The binder covers a largely greasy surface on a lipocalin-like protein from Epilithonimonas, where a patch of β-sheet is bordered by loops rich in phenylalanine. It is a 75-residue helical minibinder, and its second and third helices make most of the contact.

Target: MIKFLKKIFSSRNVIVEQSLLGNWKAIEFNDQKIEKVGFIDVNLNFQKEFVEIDTKLNSFGGLVETNSSGNWNLFGSILKTNFGESSAQSEVQFLDSNTIIFTPDPFFNSETVPFSKYVRDQN

Starting binder: DDDDDDGEGEEVDLSQYYSIPALEVVLAITQTLLRLVRQQPDRHSPRNRRIRRELRRRIRLGRRALVLLRARAAQ

Folding the sequences together gives this model.
């Protein structure tokens, strides 16, 4: 019983960070649905000690793909990210276990993407 | 070996495909990617140079389209 309750409380703390772990696909930037933005795929992959972002621009000039990695820390509902010389502080809001809003986006930040919405990538 | 874009004659008018808000997002993302690619350890590779050239081209096309769309909206 006591070990079970400890595991539940430990899982609850890990659930905040644990629920962020994995792959996330962008569906909105600045209230623009990705299909309206067109030809852009942005994926975040949160792992225990680092976060990766993969961006694909598939437009009239062909496919351009970039990948970058950084570190992250979660303090309450505030996500701090660092990608090289860039850093951001984002408010994190889970709409459900598979849908998250960042304010601003943890990579593109407040000057360029003050709001973004991601869904957990099930594939 | 930083390259200048010489892609004349095949330029696409992006104003036909985007609203102003959508184009602003595309430009912001593309400009951020250009900054990142310039900072990569392999920034001098032929692949990196081709990517940077294409990103600059897309930024130029987007800016031209944005000017055009904003002018139409002001009429």
């Amino acid at each position: 019983m006591i070990k079970f309750l400890k595991k539940i409380f430990s899982s609850r703390n890990v659930i905040v960070e644990q629920s962020l772990l994995g792959n996330w696909k962008a569906i909105e930037f600045n209230d623009q649905k990705i299909e309206k933005v067109g030809f852009i795929d942005v994926n975040l992959n949160f792992q225990k000690e680092f976060v990766e972002i993969d961006t694909k621009l598939n437009s009239f000039g062909g496919l351009v793909e970039t990948n970058s990695s950084g570190n992250w820390n979660l303090f309450g509902s505030i996500l701090k990210t660092n990608f090289g010389e860039s850093s951001a502080q984002s408010e994190v809001q889970f709409l459900d276990s598979n849908t998250i809003i960042f304010t601003p986006d943890p990579f593109f930040n407040s000057e360029t993407v003050p709001f973004s919405k991601y869904v957990r990538d099930q594939n | 070996d930083d390259d200048d874009d010489d892609g004349e004659g095949e330029e696409v008018d992006l104003s036909q495909y985007y609203s102003i808000p959508a184009l602003e997002v595309v430009l912001a993302i593309t400009q951020t990617l250009l900054r990142l690619v310039r900072q990569q350890p392999d920034r001098h590779s032929p692949r990196n140079r081709r990517i940077r050239r294409e990103l600059r081209r897309r930024i130029r096309l987007g800016r031209r389209a944005l000017v055009l769309l904003r002018a139409r909206a002001a009429q």

All structures and outcomes here are computed by a model, with nothing measured at the bench. Each mutant is built from the reference, the best design so far, and compared with it. Edited residues always belong to the binder.

## Mutant 1: I29Y/I51K

On helix 2, I29 rests against target F29, I40 and F108, while I51 on helix 3 grazes target V64 and E65. What do tyrosine and lysine do here?

Prediction: The mutant underperforms in silico. The model cannot place it reliably, so its contacts offer no explanation. Tyrosine may crowd a snug hydrophobic site, but either edit could be responsible.

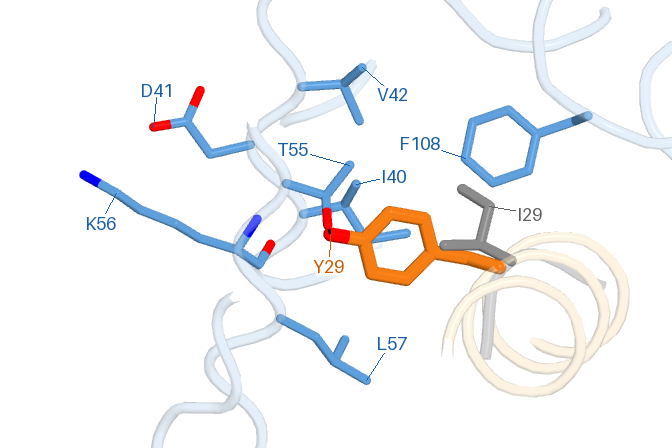
I29Y near target I40, L57 and F108, with the old side chain gray, the new one orange and target residues blue. Here and below, any dashes link polar atoms that lie close in one sampled model; only those that persist from model to model count as bonds in the text.

## Mutant 2: V25I/G62S

V25, on helix 2, lies against target F29, N30 and V37. Binder G62, on helix 3, has no lasting contact. How do two slightly larger residues fare?

Prediction: The modelled interface improves greatly, and this becomes the reference. I25 keeps valine's partners and adds target Q32, while S62 stays off the target. Better filling at 25 is a plausible reason, though serine may also steady the helix.

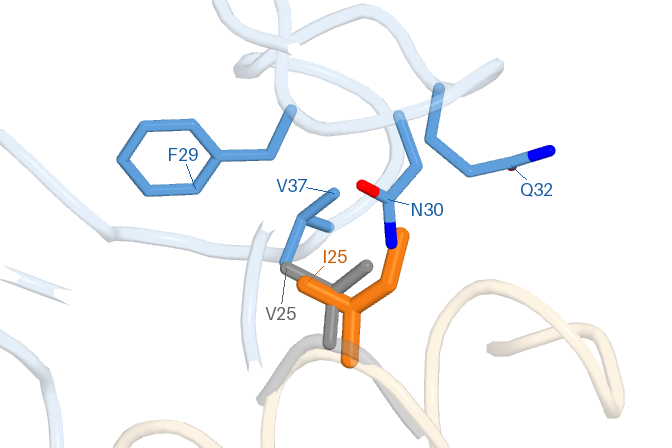
V25I beside target F29, N30, Q32 and V37.

## Mutant 3: A22G

A22, on helix 2, brushes target Q32, K36 and V37. Does its methyl group matter?

Prediction: The modelled interface deteriorates. G22 only skims target V37, and binder L14, Y18 and V26 lose contacts, although binder R58 gains backbone hydrogen bonds. Glycine may loosen the helix.

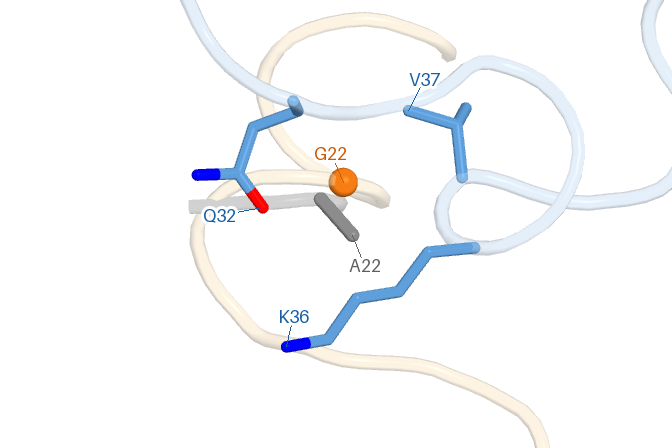
A22G with target Q32, K36 and V37.

## Mutant 4: R58K

R58, on helix 3, leans on target L57, S59 and F60 and hydrogen-bonds to the backbone of target N58. What changes with lysine?

Prediction: Lysine outperforms arginine in silico and is carried forward. K58 lies along target L57 and V64 and hydrogen-bonds to the backbone of target S59, G61 and G62. Its compact amine probably fits better among that loop's carbonyls.

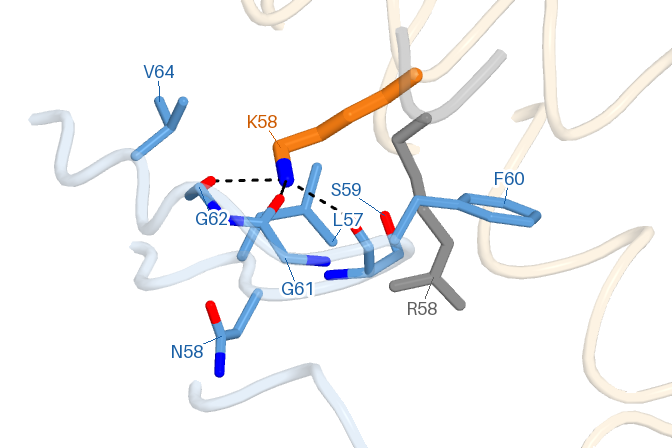
R58K at the target loop from L57 to V64.

## Mutant 5: D4E

D4 sits in the binder's acidic tail, without a regular target partner. Does a longer acid make a difference?

Prediction: The modelled interface is essentially unchanged, and the reference stays. E4 has the same charge and finds no partner either.

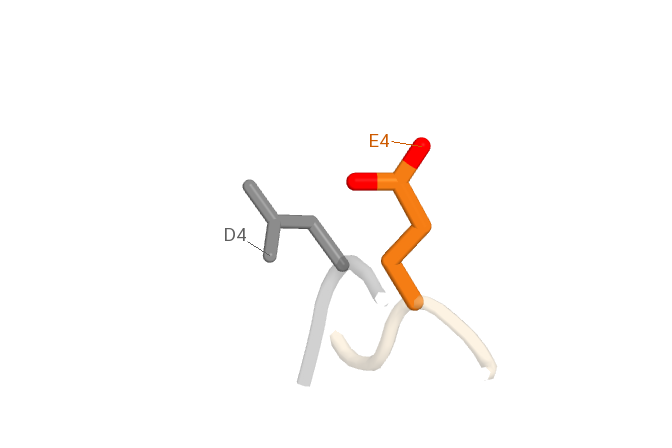
D4E, with no target residue close enough to draw.

## Mutant 6: Y17M/I25Q

Y17, on helix 1, meets target F39, and I25 sits against target F29 and Q32. What happens with methionine and glutamine?

Prediction: This pair underperforms badly in silico. M17 leaves the target, Q25 makes only glancing contacts, and binder P21, A22 and V26 lose theirs. Both edits give up hydrophobic packing, so both may contribute.

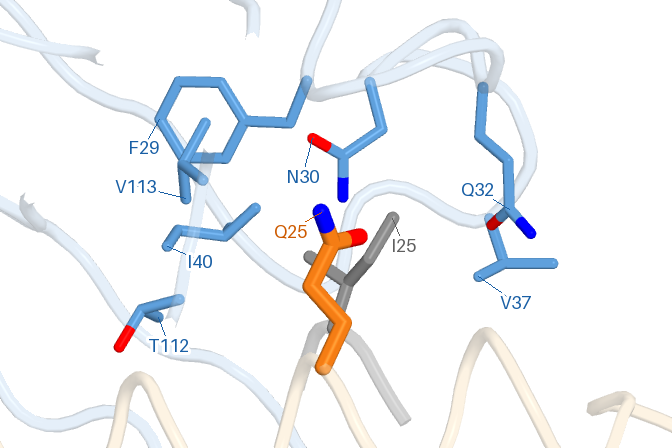
I25Q among target F29, N30, Q32, T112 and V113.

## Mutant 7: A22G/L36F

A22 now contacts target V37, and L36, further along helix 2, contacts target F107. How does glycine fare alongside a new aromatic ring?

Prediction: The modelled interface improves, and both edits enter the reference. F36 keeps target F107 and adds S68 and F83, while G22 makes only faint contact. Since A22G alone hurt an earlier reference, the ring's fit among phenylalanines is the likelier cause.

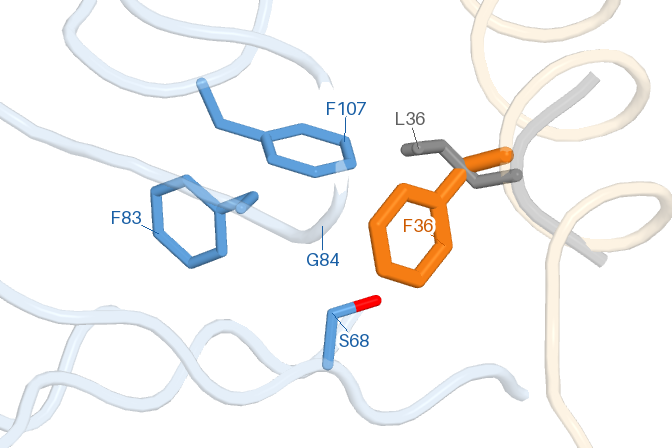
L36F with target S68, F83 and F107.

## Mutant 8: Y18N/E54R

Y18, in a binder loop, touches target F39 and F60 and hydrogen-bonds to the F60 backbone. E54, on helix 3, rests on target V64. What comes of asparagine and arginine?

Prediction: In silico, the mutant underperforms. R54 keeps target V64 and bonds to the backbone of target L63, but N18 loses touch, and binder T32 and R57 lose hydrogen bonds. The missing ring may outweigh the gains.

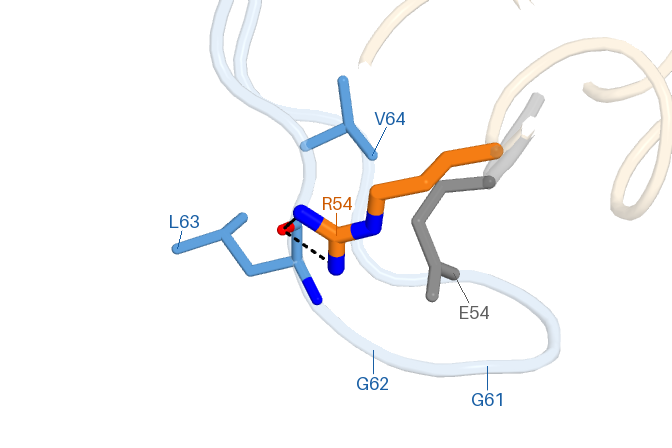
E54R near target G62, L63 and V64.

## Mutant 9: L33T/I51R

L33, on helix 2, contacts target T55 and F108, while I51 skims target V64, E65 and T66. How does the interface take two polar replacements?

Prediction: The mutant roughly ties in silico and is not kept. T33 shifts to target L57 and T66, and R51 meets target V64 and bonds to the E65 backbone. Binder F36 loses target F107, so gains and losses may cancel.

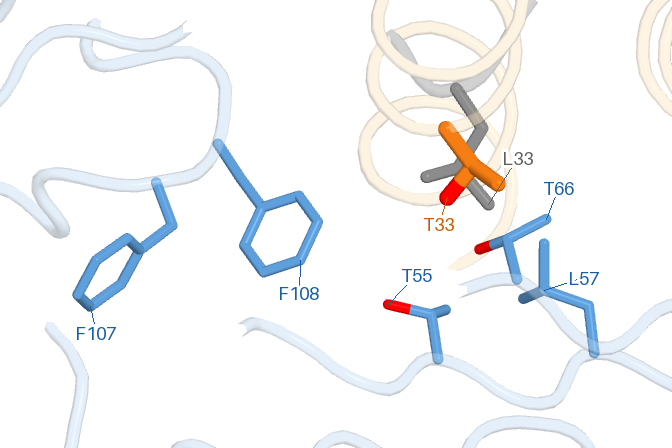
L33T among target T55, L57, T66 and F108.

## Mutant 10: R47K/L61G/S62D

On helix 3, R47 grazes target E65, L61 lies against target F60, and S62 brushes the same ring. What do lysine, glycine and aspartate bring?

Prediction: Together they make the modelled interface deteriorate. D62 hydrogen-bonds to target S59, but K47 makes no lasting contact, G61 hardly reaches target F60, and binder Y18 and L23 lose that ring. Reduced cover over F60 is a likely cost.

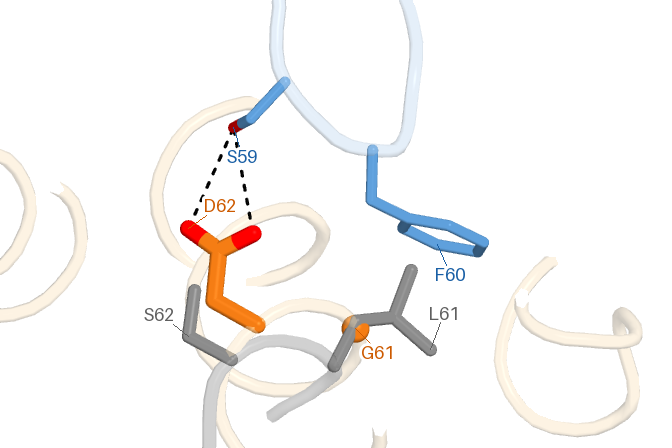
S62D and L61G beside target S59 and F60.

## Mutant 11: I25Y

I25 sits against target F29 and Q32. How does an aromatic side chain compare?

Prediction: Tyrosine underperforms isoleucine in silico. Y25 trades both partners for target N30, and binder Y18 loses target F39 and F60. The ring seems too bulky to sit where isoleucine does.

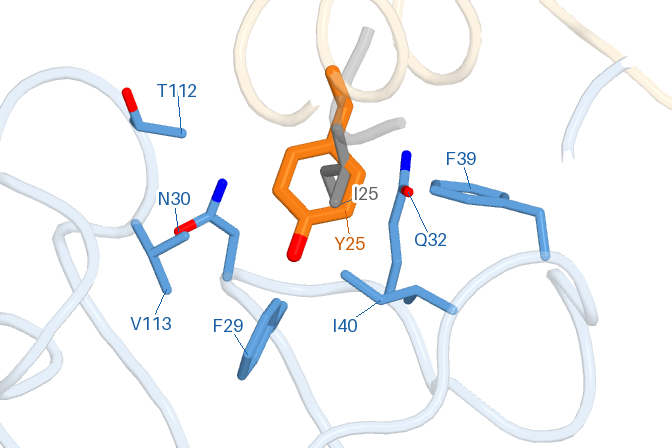
I25Y near target F29, N30 and Q32.

## Mutant 12: I25E/A65E

I25 contacts target F29 and Q32, and A65, on helix 3, contacts target F60. What if both become glutamate?

Prediction: The modelled interface deteriorates. Binder E65 still touches target F60, but E25 exchanges its packing for a hydrogen bond to target N30, and binder P21 and V26 lose contacts. That bond probably cannot repay placing a charge at a greasy site.

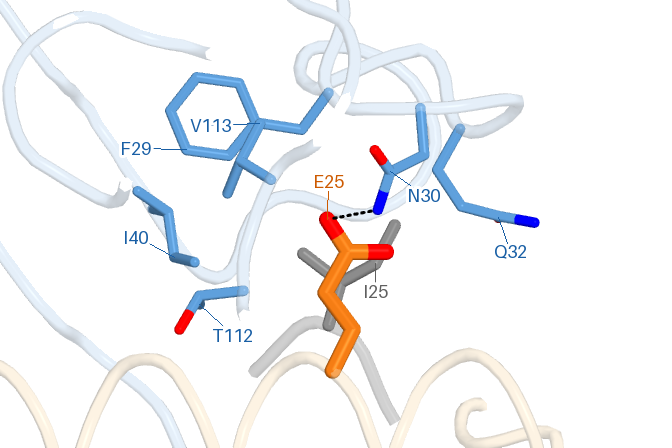
I25E near target F29, N30 and Q32.

## Mutant 13: I25Q/V37L

I25 again starts against target F29 and Q32, while binder V37, on helix 2, just reaches target T66. How do glutamine and leucine combine?

Prediction: The result is a steep deterioration of the modelled interface. L37 is as marginal as valine. Q25 keeps target F29, but it and binder P21 both lose target Q32. With mutant 6, this casts suspicion on glutamine, though it is never tried alone.

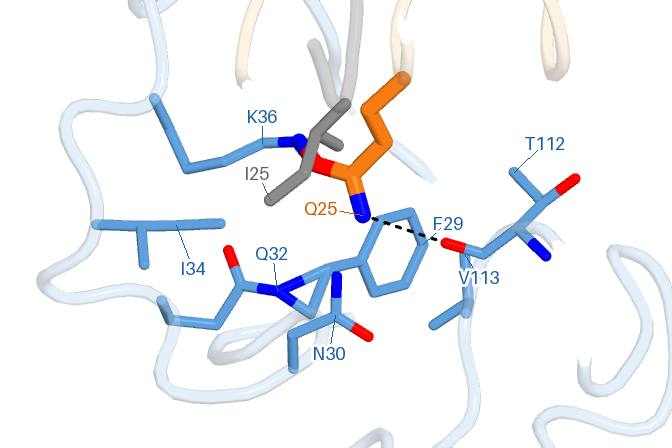
I25Q with target F29, N30 and Q32.

## Mutant 14: P21V/E54A/K58L

P21, on helix 2, touches target Q32, and E54 touches target V64. K58 contacts target L57 and V64 and bonds to the neighbouring loop backbone. What follows from making these positions aliphatic?

Prediction: The mutant underperforms by a wide margin in silico. The new side chains keep the same packing partners, but L58 cannot make lysine's hydrogen bonds, and binder T32 and R57 also lose bonds. The missing amine is the leading suspect.

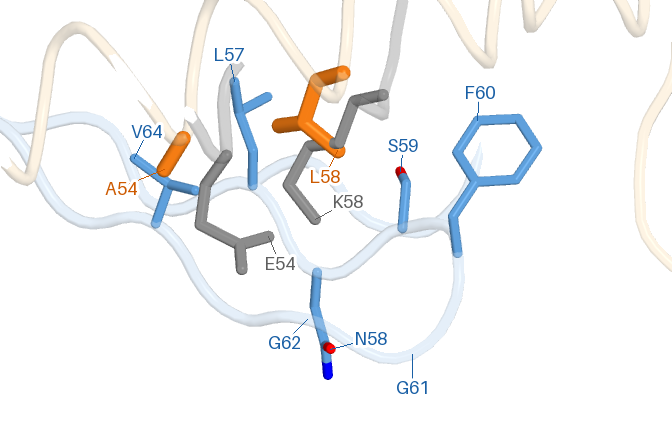
K58L and E54A by target L57, S59, G61, G62 and V64.

## Mutant 15: V26I/L33V/F36R

Along helix 2, V26 meets target I40, L33 meets target T55 and F108, and F36 meets target S68, F83 and F107. What do isoleucine, valine and arginine do here?

Prediction: The combination outperforms the reference in silico and replaces it. I26 spans target V37, F39, I40 and S59, and V33 contacts target T55, L57 and T66. R36 lies against target F83 and bonds to the F107 backbone. Fuller packing and new hydrogen bonding may both help, but no edit is isolated.

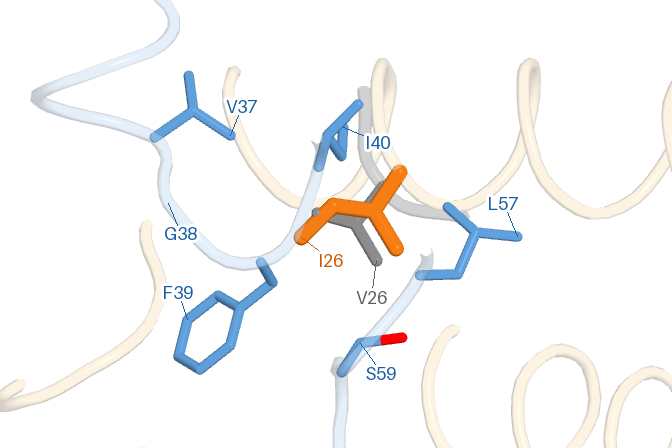
V26I among target V37, F39, I40 and S59.

## Mutant 16: I26E

I26 contacts target V37, F39, I40 and S59. How does glutamate fare there?

Prediction: The modelled interface deteriorates. E26 keeps target I40 and bonds to the F39 backbone, but its other contacts go, and binder Y18 loses target F39 and F60. A charge appears ill suited to this hydrophobic patch.

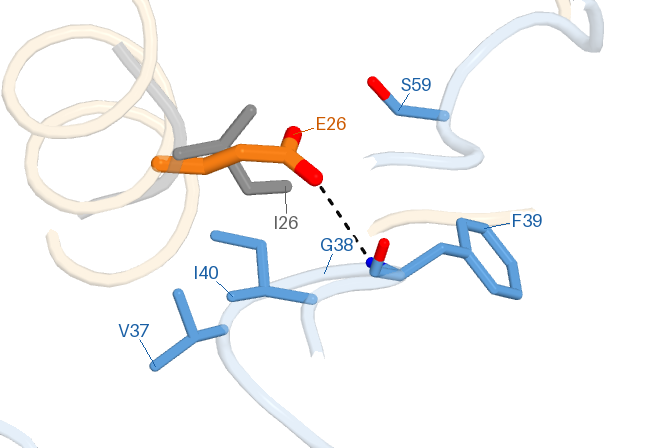
I26E among target V37, F39, I40 and S59.

## The resulting design

Mutant 15 is the best overall. It carries A22G/V25I/V26I/L33V/L36R/R58K/G62S, far outperforms the starting binder in silico, and has a confidently predicted interface.

Final binder: DDDDDDGEGEEVDLSQYYSIPGLEIILAITQTVLRRVRQQPDRHSPRNRRIRRELRRKIRLSRRALVLLRARAAQ

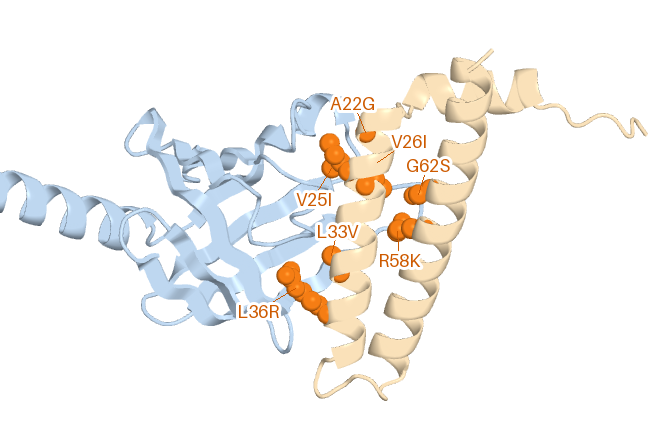
The final complex, with the target pale blue, the binder pale orange and side chains that differ from the start as orange spheres.

## What this target wants

The predictions favor a branched aliphatic core on binder helix 2: isoleucine at 25, 26 and 29, facing target F29, V37, F39, I40 and F108. Binder position 33 appears more tolerant. At 36, phenylalanine and arginine both feature in improved designs, and both reach target F83 and F107.

On helix 3, the predictions favor lysine at 58, bonding to the target backbone at S59, G61 and G62. They also favor keeping target F60 covered, here by binder Y18, L23, L61 and A65.

The clearest binder edits to avoid are tyrosine at 25 and glutamate at 26, each unfavorable alone. Evidence from combined edits also argues against polar residues at 25, tyrosine at 29, leucine at 58 and removing the rings at 17 and 18. In these models, a new hydrogen bond seldom makes up for lost hydrophobic packing.